The surface our binder covers is mostly helical, a patch of isoleucine, alanine and valine side chains bordered by charged residues and short loops. It belongs to a tetratricopeptide repeat protein from Prevotellaceae, and our sequence may be just one domain of it.

Here is the target: MKLFRNLFRKKERKEPEVTVAEHERPIFEGQEAATEESAQTAESSDSLLDTFNRLQQQADKSPEDTDLLLRMAEIAYQLKDYVAMQDACEKAIVVDNRLLRAYHLYAQACSAQHDTINAIAMSTKAIMLLEEQDTAYPSAAELYRLRGQQLMLVGDKAGAETDMKKMLQLDSSAARQVSGDFEAEGRD

And here is the starting binder, a nanobody: QVQLQESGGGLVQAGGSLRLSCAASGRISGEYDAAWFRQTPGKEREFVAAITWKGKMKLYADSVKGRLTISRGNAKNTVSLQMNVLKPDDTAVYYCAAYIRVDGKPKIYWGQGTQVTVSS

A model of the two together, with the target as the first chain:
Amino acid sequence: MKLFRNLFRKKERKEPEVTVAEHERPIFEGQEAATEESAQTAESSDSLLDTFNRLQQQADKSPEDTDLLLRMAEIAYQLKDYVAMQDACEKAIVVDNRLLRAYHLYAQACSAQHDTINAIAMSTKAIMLLEEQDTAYPSAAELYRLRGQQLMLVGDKAGAETDMKKMLQLDSSAARQVSGDFEAEGRD
Amino acid sequence: QVQLQESGGGLVQAGGSLRLSCAASGRISGEYDAAWFRQTPGKEREFVAAITWKGKMKLYADSVKGRLTISRGNAKNTVSLQMNVLKPDDTAVYYCAAYIRVDGKPKIYWGQGTQVTVSS
């Protein structure tokens, strides 16, 4: 009788809010988190909203500009407007369905909305593209962390452990590469 | 407001096959993600498979990859789980779940579960 309540409480209440909001650090920067500590920076939020609205007007005139759509998604993330974030990612994917960054941002939006199934689906697509293209992706470790966290929420412990091991491997390799030499490899 | 009806459970010999089906009814748009979970006594409910509406992606737990296939049925608002090469370890209560957006928020609706028993 109480089994369903315990499972739902365990999966829904403990994980989604804390891990997503606090630990989600985009590769470009985490300065918005520091500004969030100030709490009363309404001016910063108004500036972001103005930027988003300008980008929206530009996207209306150039709907195939995926860089613009991705910037809108990134601003929407900082605004915590996950519906707008998801909409921008969907539009970018319609234009280019192999755009890894769009699927990654989409998964972040899904995770923030507690849409665990779509977070797993979108991060899986991003991971498939990452591995298929054999291209350096600065946020690769963060991508595996995201999917691993979502897999734990749905009770796929084995899948989550695999992703967490991959995340750690990527972090360790990046740390060794930087500390092992001073060469500006530059490329990837 | 959304009800899920599961069917296709039962007793099967090891190595055999079963097909589970989940029909959703009530106030439903037809645009929903679906999943199967299973639970054995004394253990936590575990993910088995999911099928998304957007992207049309199929996801599987590692423990069932290659043996189970999730698909949308021909009947409206149905999802199926084809289970092949069944093992005694597949014995569990199987639950269908539907992930539906209500006023922009995702909600999860659960079926009552169907027993699958795999005899050696």

Every structure and outcome we discuss is a computational prediction, with no assay behind it. Numbering is sequential along each chain and follows no antibody scheme.

At the outset, the binder's CDR loops gather around target residues 114 to 125, while its framework residues Phe37 and Phe47 lean against target Val154. Replacements are always in the binder, and we compare each mutant with the template, the best design so far.

## Mutant 1: position 33

When Asp33 to Asn is modeled, the complex is greatly destabilized. Asp33, in CDR1, rests against target Ile117 and hydrogen-bonds to Asn118, but it also sits near the like charge of Asp115. You might expect a neutral amide to relieve that repulsion, yet the mutant has no reliable docking position. The contacts don't explain why, and we keep the starting template.

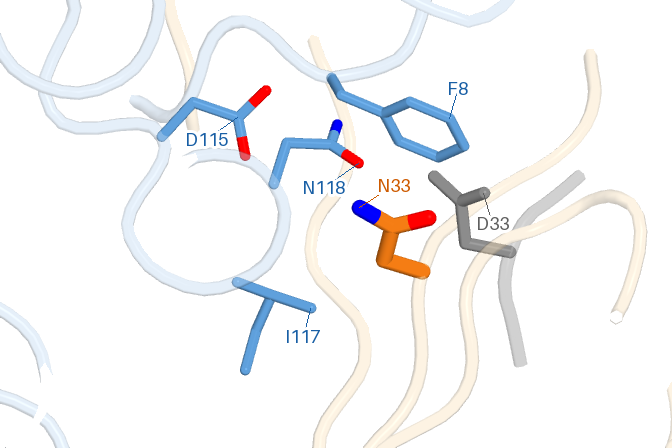
Asp33 to Asn near target Asp115, Ile117 and Asn118, with the old side chain gray, the new one orange and target residues blue. The close-ups each come from a single predicted structure, whose polar contacts are dashed; the text counts only contacts that most of the models share.

## Mutant 2: positions 57, 101 and 105

This mutant carries Met57 to Leu, Arg101 to Ala and Lys105 to Glu, and its predicted affinity falls far below the template's. Met57, in CDR2, lies against target Ala121 and Lys125. In CDR3, Arg101 forms a salt bridge with target Asp115, while Lys105 has no steady partner. Without a trustworthy structure for the mutant, we can't apportion the loss.

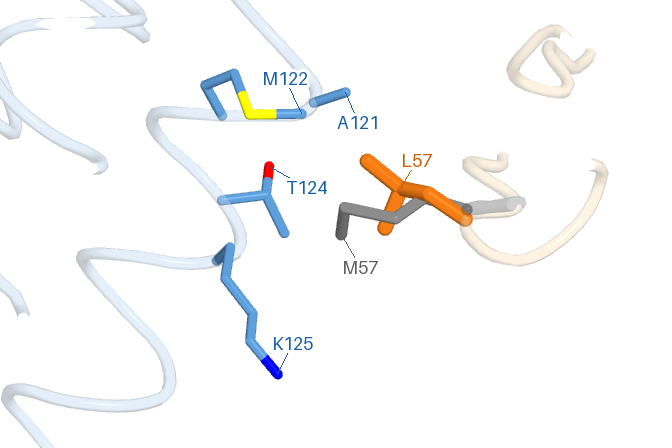
Met57 to Leu, laid onto the template's pose, beside target Ala121, Met122 and Lys125.

## Mutant 3: position 52

The Thr52 to Trp mutant is predicted to bind far worse. Thr52, in CDR2, only grazes target Ile117, Asn118 and Ala121. A larger side chain could in principle fill out those contacts, but the mutant finds no convincing fit. The indole is probably too big for the space.

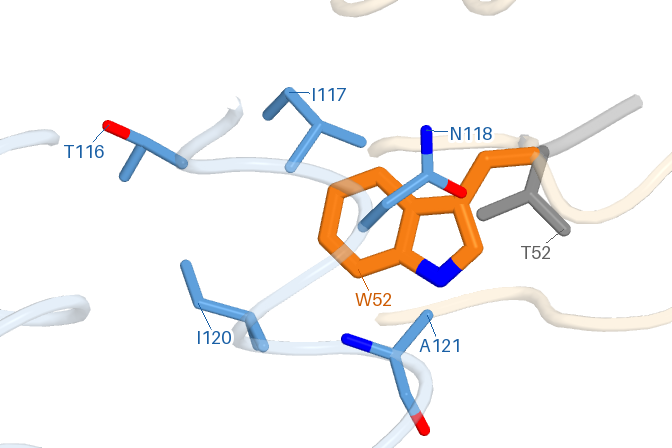
Thr52 to Trp, laid onto the template's pose, facing target Ile117, Asn118 and Ala121.

## Mutant 4: positions 50, 99 and 108

Once we make Ala50 to Phe, Tyr99 to Met and Ile108 to Met, the modeled interaction is badly undermined. Ala50 in CDR2 and Tyr99 in CDR3 both touch target Ile117, while Ile108 in CDR3 makes no lasting contact. The mutant can't be placed with confidence. A ring in place of a methyl group might crowd Ile117, though that replacement isn't tested alone.

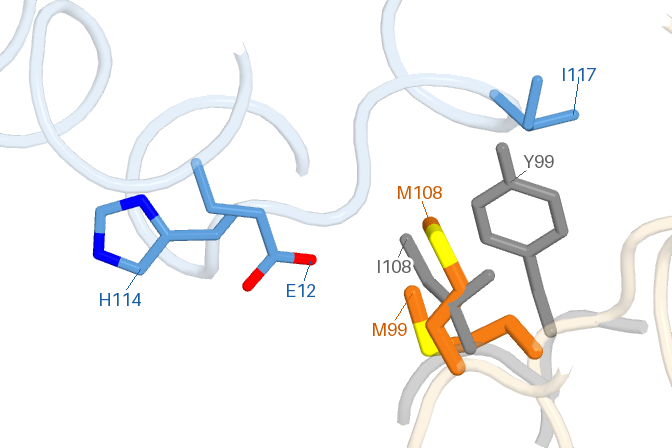
Tyr99 to Met and Ile108 to Met, laid onto the template's pose, with target His114 and Ile117.

## Mutant 5: position 35

Ala35 to Phe appears to impair predicted binding severely. This CDR1 alanine just brushes target Ile117, and with phenylalanine there, no dependable complex emerges. Both side chains are hydrophobic, so the likely trouble is size: Ile117 may need the room that alanine leaves.

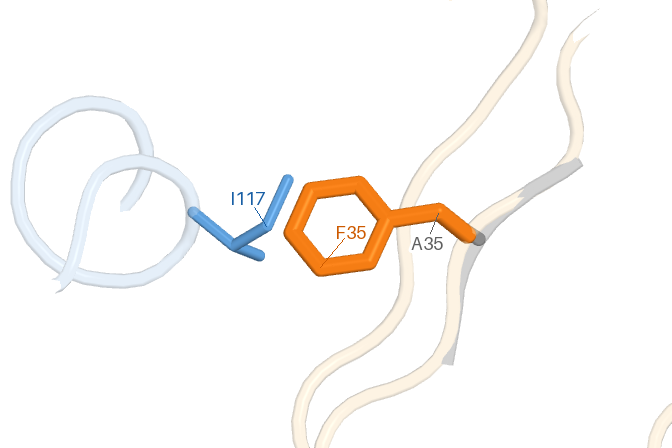
Ala35 to Phe, laid onto the template's pose, next to target Ile117.

## Mutant 6: position 59

Per the model, Leu59 to Arg probably does great harm to recognition of the target. Leu59, in CDR2, nestles against target Ile120 and Ala121, and the mutant's placement is uncertain. A long, charged side chain is presumably a poor substitute for a compact one on this nonpolar stretch of helix.

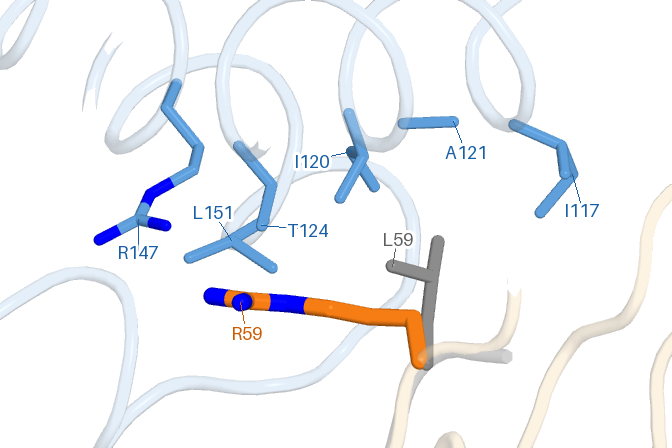
Leu59 to Arg, laid onto the template's pose, near target Ile120, Ala121 and Thr124.

## Mutant 7: positions 59, 99 and 108

When Leu59 to Phe, Tyr99 to Phe and Ile108 to Ser are modeled together, the complex is strongly destabilized. Position 59 stays hydrophobic but becomes bulkier beside target Ile120 and Ala121. Position 99, next to target Ile117, loses its hydroxyl, and position 108 turns polar. We get no credible arrangement, and any of these could be responsible.

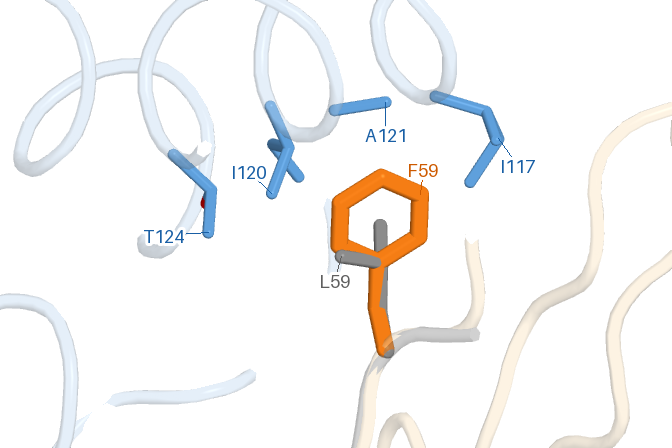
Leu59 to Phe, laid onto the template's pose, near target Ile120 and Ala121.

## Mutant 8: positions 33, 50 and 52

With Asp33 to Thr, Ala50 to Leu and Thr52 to Leu, computed affinity drops sharply. All three original residues border target Ile117, and Asp33 also supplies the hydrogen bond to Asn118. This mutant doesn't dock convincingly either. Crowding by the leucines is plausible but unproven, so our template is still the starting design.

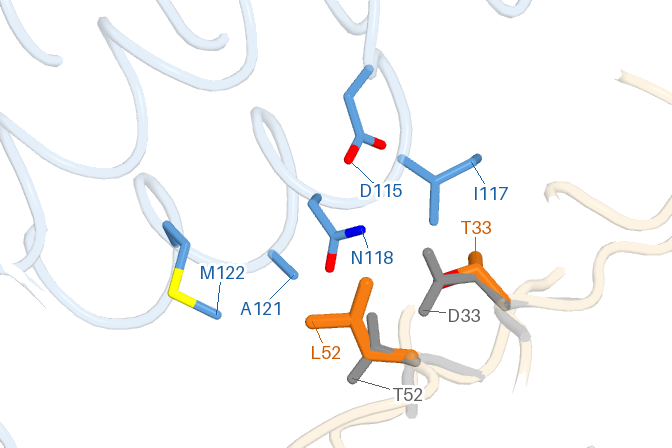
Asp33 to Thr and Thr52 to Leu, laid onto the template's pose, around target Ile117, Asn118 and Ala121.

## Mutant 9: position 55

The Gly55 to Ile mutant is predicted to bind better. Glycine at this CDR2 position has no steady contact, whereas isoleucine reaches target Met122. The binder shifts, and its Arg101 gains a hydrogen bond to target Gln113. The benefit probably comes from covering a hydrophobic side chain where there is room to do so. Ile55 joins the template.

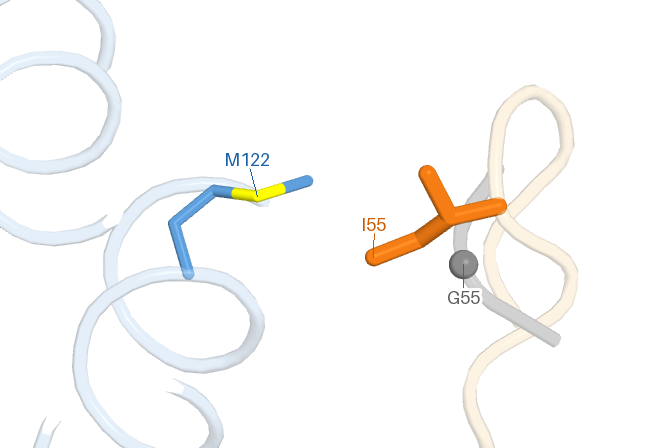
Gly55 to Ile beside target Met122.

## Mutant 10: positions 52, 54 and 106

Once Thr52 to Ile, Lys54 to Arg and Pro106 to Arg are made, the predicted interaction weakens. Locally, things look reasonable. Ile52 meets target Ala121, Arg54 in CDR2 keeps the lysine's salt bridge to Glu90, and Arg106 in CDR3 forms a salt bridge with Asp115, which the proline simply touched.

But the binder moves. Its Phe37 gains contact with target Ile117 while Ala50 loses it, and Arg101 lets go of Gln113. That rearrangement may outweigh the new charge pair, and we keep none of these replacements.

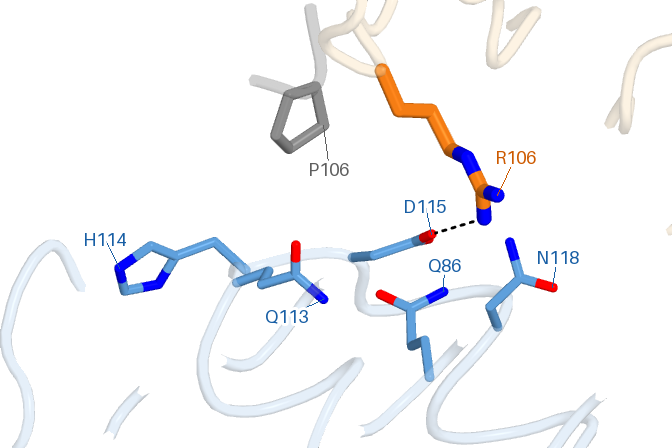
Pro106 to Arg near target Gln113, His114 and Asp115.

## Mutant 11: positions 31, 33 and 99

Together, Glu31 to Lys, Asp33 to Asn and Tyr99 to Asp appear to improve predicted binding greatly. Position 31, in CDR1, has no stable partner before or after. Asn33 rests against target Asn118, giving up the hydrogen bond but also the repulsion from Asp115.

Now look at position 99. Tyrosine lay against target Ile117. Aspartate keeps that contact and hydrogen-bonds to the backbone of Thr116, Ile117 and Asn118. Backbone NH groups at the start of a helix suit a carboxylate, which may offset the like charge of nearby Asp115.

The binder also resettles. Ala35 replaces Ala50 against target Ile117, Glu44 reaches Lys157, and Arg45 hydrogen-bonds to the backbone of Val154 as Phe47 releases that residue. We can't credit any single replacement, and remember that Asn33 alone fared badly in the starting design, so context matters. All three enter the template.

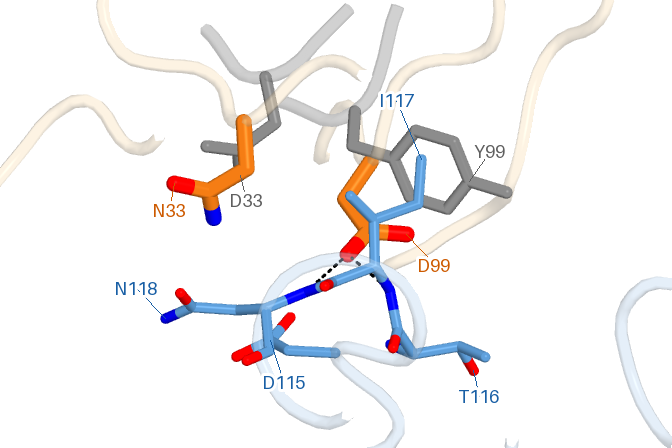
Tyr99 to Asp and Asp33 to Asn beside target Asp115, Thr116, Ile117 and Asn118.

## Mutant 12: positions 55, 99 and 101

Per the model, Ile55 to Met, Asp99 to Asn and Arg101 to Asn probably leave recognition intact. In the template, Ile55 now sits among target Glu90, Ile93, Tyr106 and Met122, and methionine retains all but Met122. Asn99 keeps the backbone hydrogen bonds to Thr116 and Ile117. Asn101 abandons the salt bridge to target Asp115, while binder Asn33 gains a hydrogen bond to it. Losses and gains may cancel, and the template stands.

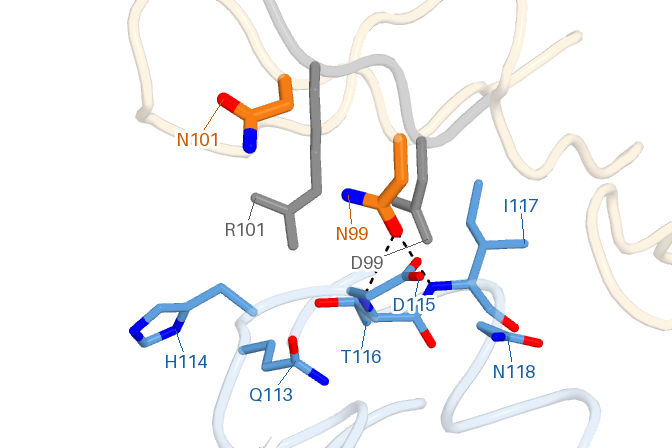
Asp99 to Asn and Arg101 to Asn near target Asp115, Thr116 and Ile117.

## Mutant 13: position 52

When Thr52 to Phe is modeled, the complex is heavily destabilized. Threonine now fits against target Met122, and the mutant has no well-defined binding position. As with tryptophan, the ring probably needs more space than this site offers.

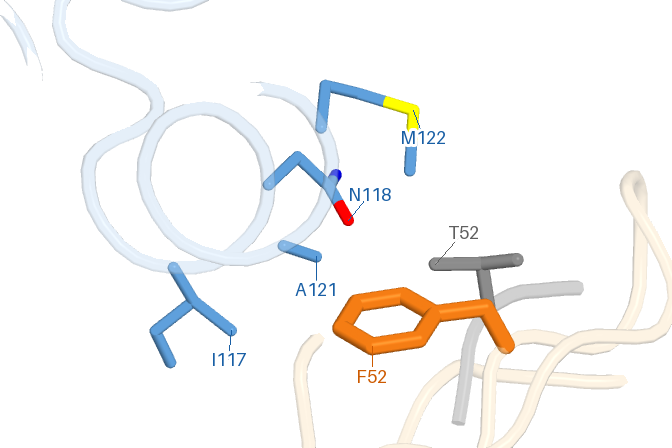
Thr52 to Phe near target Asn118, Ala121 and Met122.

## Mutant 14: position 101

With Arg101 to Met, predicted affinity roughly matches the template's. The salt bridge to target Asp115 disappears, methionine finds no steady partner, and the binder shifts. So this charge pair seems dispensable here, perhaps because water competes for it. The template keeps its arginine.

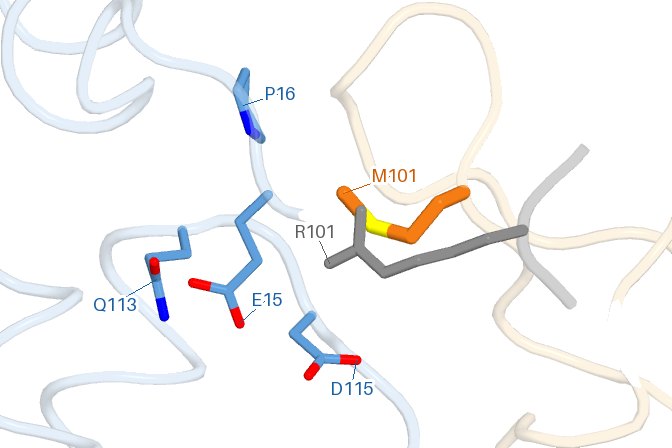
Arg101 to Met near target Gln113 and Asp115.

## Mutant 15: position 52

The Thr52 to Tyr mutant is expected to bind far worse. Tyrosine keeps threonine's contact with target Met122, reaches Ala121 and hydrogen-bonds to Asn118. Yet the binder is displaced. Despite new contacts elsewhere, including a salt bridge from Lys54 to target Asp87, Asn33 leaves Asn118, Ala35 leaves Ile117 and Arg45 loses the Val154 backbone. The ring seems to make its contacts at the expense of the overall fit.

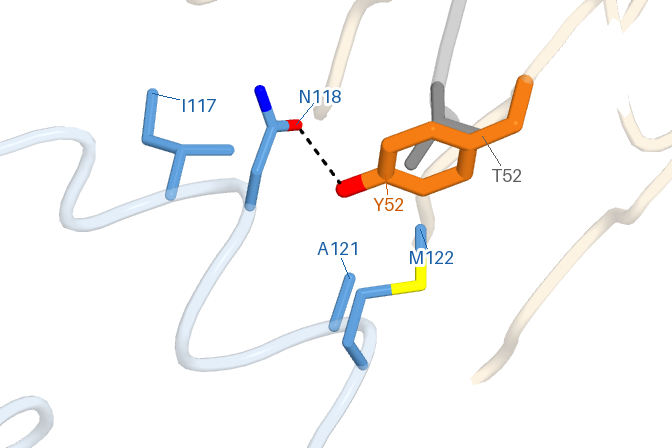
Thr52 to Tyr among target Asn118, Ala121 and Met122.

## Mutant 16: position 99

Once Asp99 to Ser is made, the modeled interaction is largely preserved. Serine gives up the hydrogen bonds to the target backbone, but it escapes the repulsion from Asp115 and hydrogen-bonds to that residue instead. Binder Arg101 trades Asp115 for Gln113, and Phe37 gains Ile117 as Arg45 loses Val154. Evidently the aspartate's network isn't essential, and a small polar residue may be enough. We stay with Asp99.

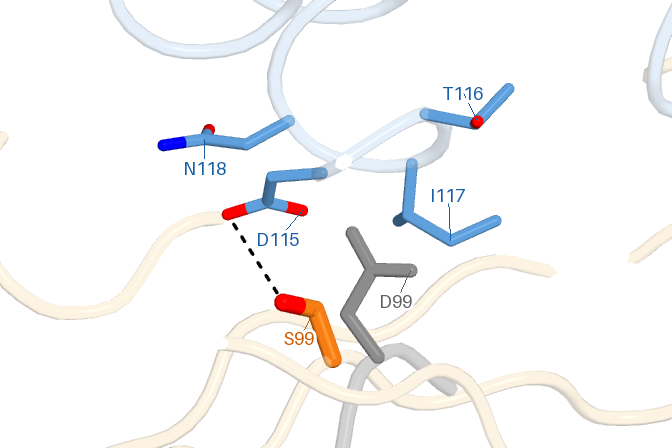
Asp99 to Ser beside target Asp115, Thr116, Ile117 and Asn118.

## Mutant 17: position 106

Pro106 to Thr appears to have little effect on predicted binding. Proline touches target His114, and threonine touches Asp115. As the binder shifts, its Asn33 and Ile108 pick up target Ile117, while Leu59 loses Lys125, Ile108 loses Thr116 and Arg101 loses its salt bridge. It looks like an even exchange, and Pro106 stays.

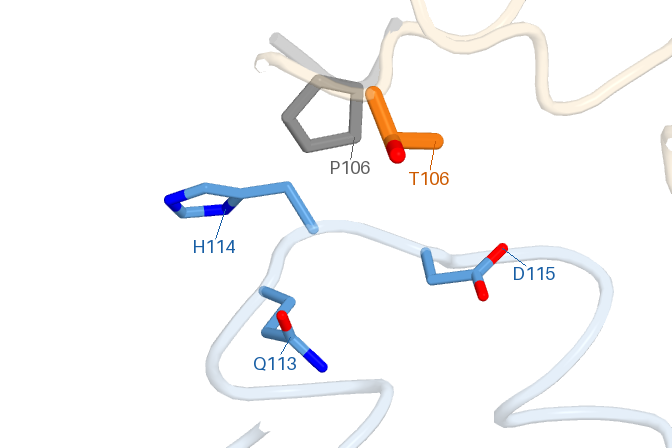
Pro106 to Thr, with the old binder laid onto the new pose, near target His114 and Asp115.

## What the target asks of a binder

Our best design is mutant 11, which carries Glu31 to Lys, Asp33 to Asn, Gly55 to Ile and Tyr99 to Asp. It is predicted to bind far better than the starting design, with a confidently modeled interface.

Here is its sequence: QVQLQESGGGLVQAGGSLRLSCAASGRISGKYNAAWFRQTPGKEREFVAAITWKIKMKLYADSVKGRLTISRGNAKNTVSLQMNVLKPDDTAVYYCAADIRVDGKPKIYWGQGTQVTVSS

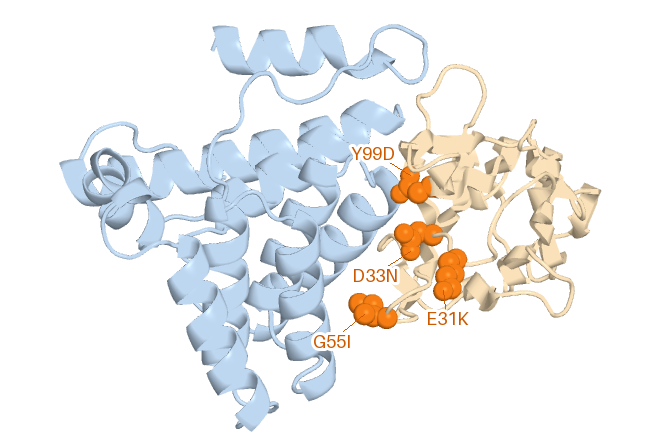
The whole final complex, with the target pale blue, the binder pale orange and the side chains that differ from the start as orange spheres.

Around target Asp115 to Asn118, the predictions favor a close fit by modest side chains. That means alanine at binder position 35 and a small polar residue at 99, where Asp, Ser and, in combination, Asn all serve. Asparagine at 33 is favored only alongside the other replacements.

In CDR2, they favor a hydrophobic side chain at 55, reaching toward target Ile93, Tyr106 and Met122, with threonine at 52 and leucine at 59 along the Ala121 helix. Binder Met57 against that helix, Lys54 paired with target Glu90, and framework Phe37, Arg45 and Trp110 around target Val154 complete the main contacts, though none is tested alone.

Binder positions 101 and 106 are more forgiving, and a salt bridge to target Asp115 seems optional. What the predictions discourage is arginine at 59, aromatic bulk at 35 or 52, and possibly anything much larger than alanine at 50.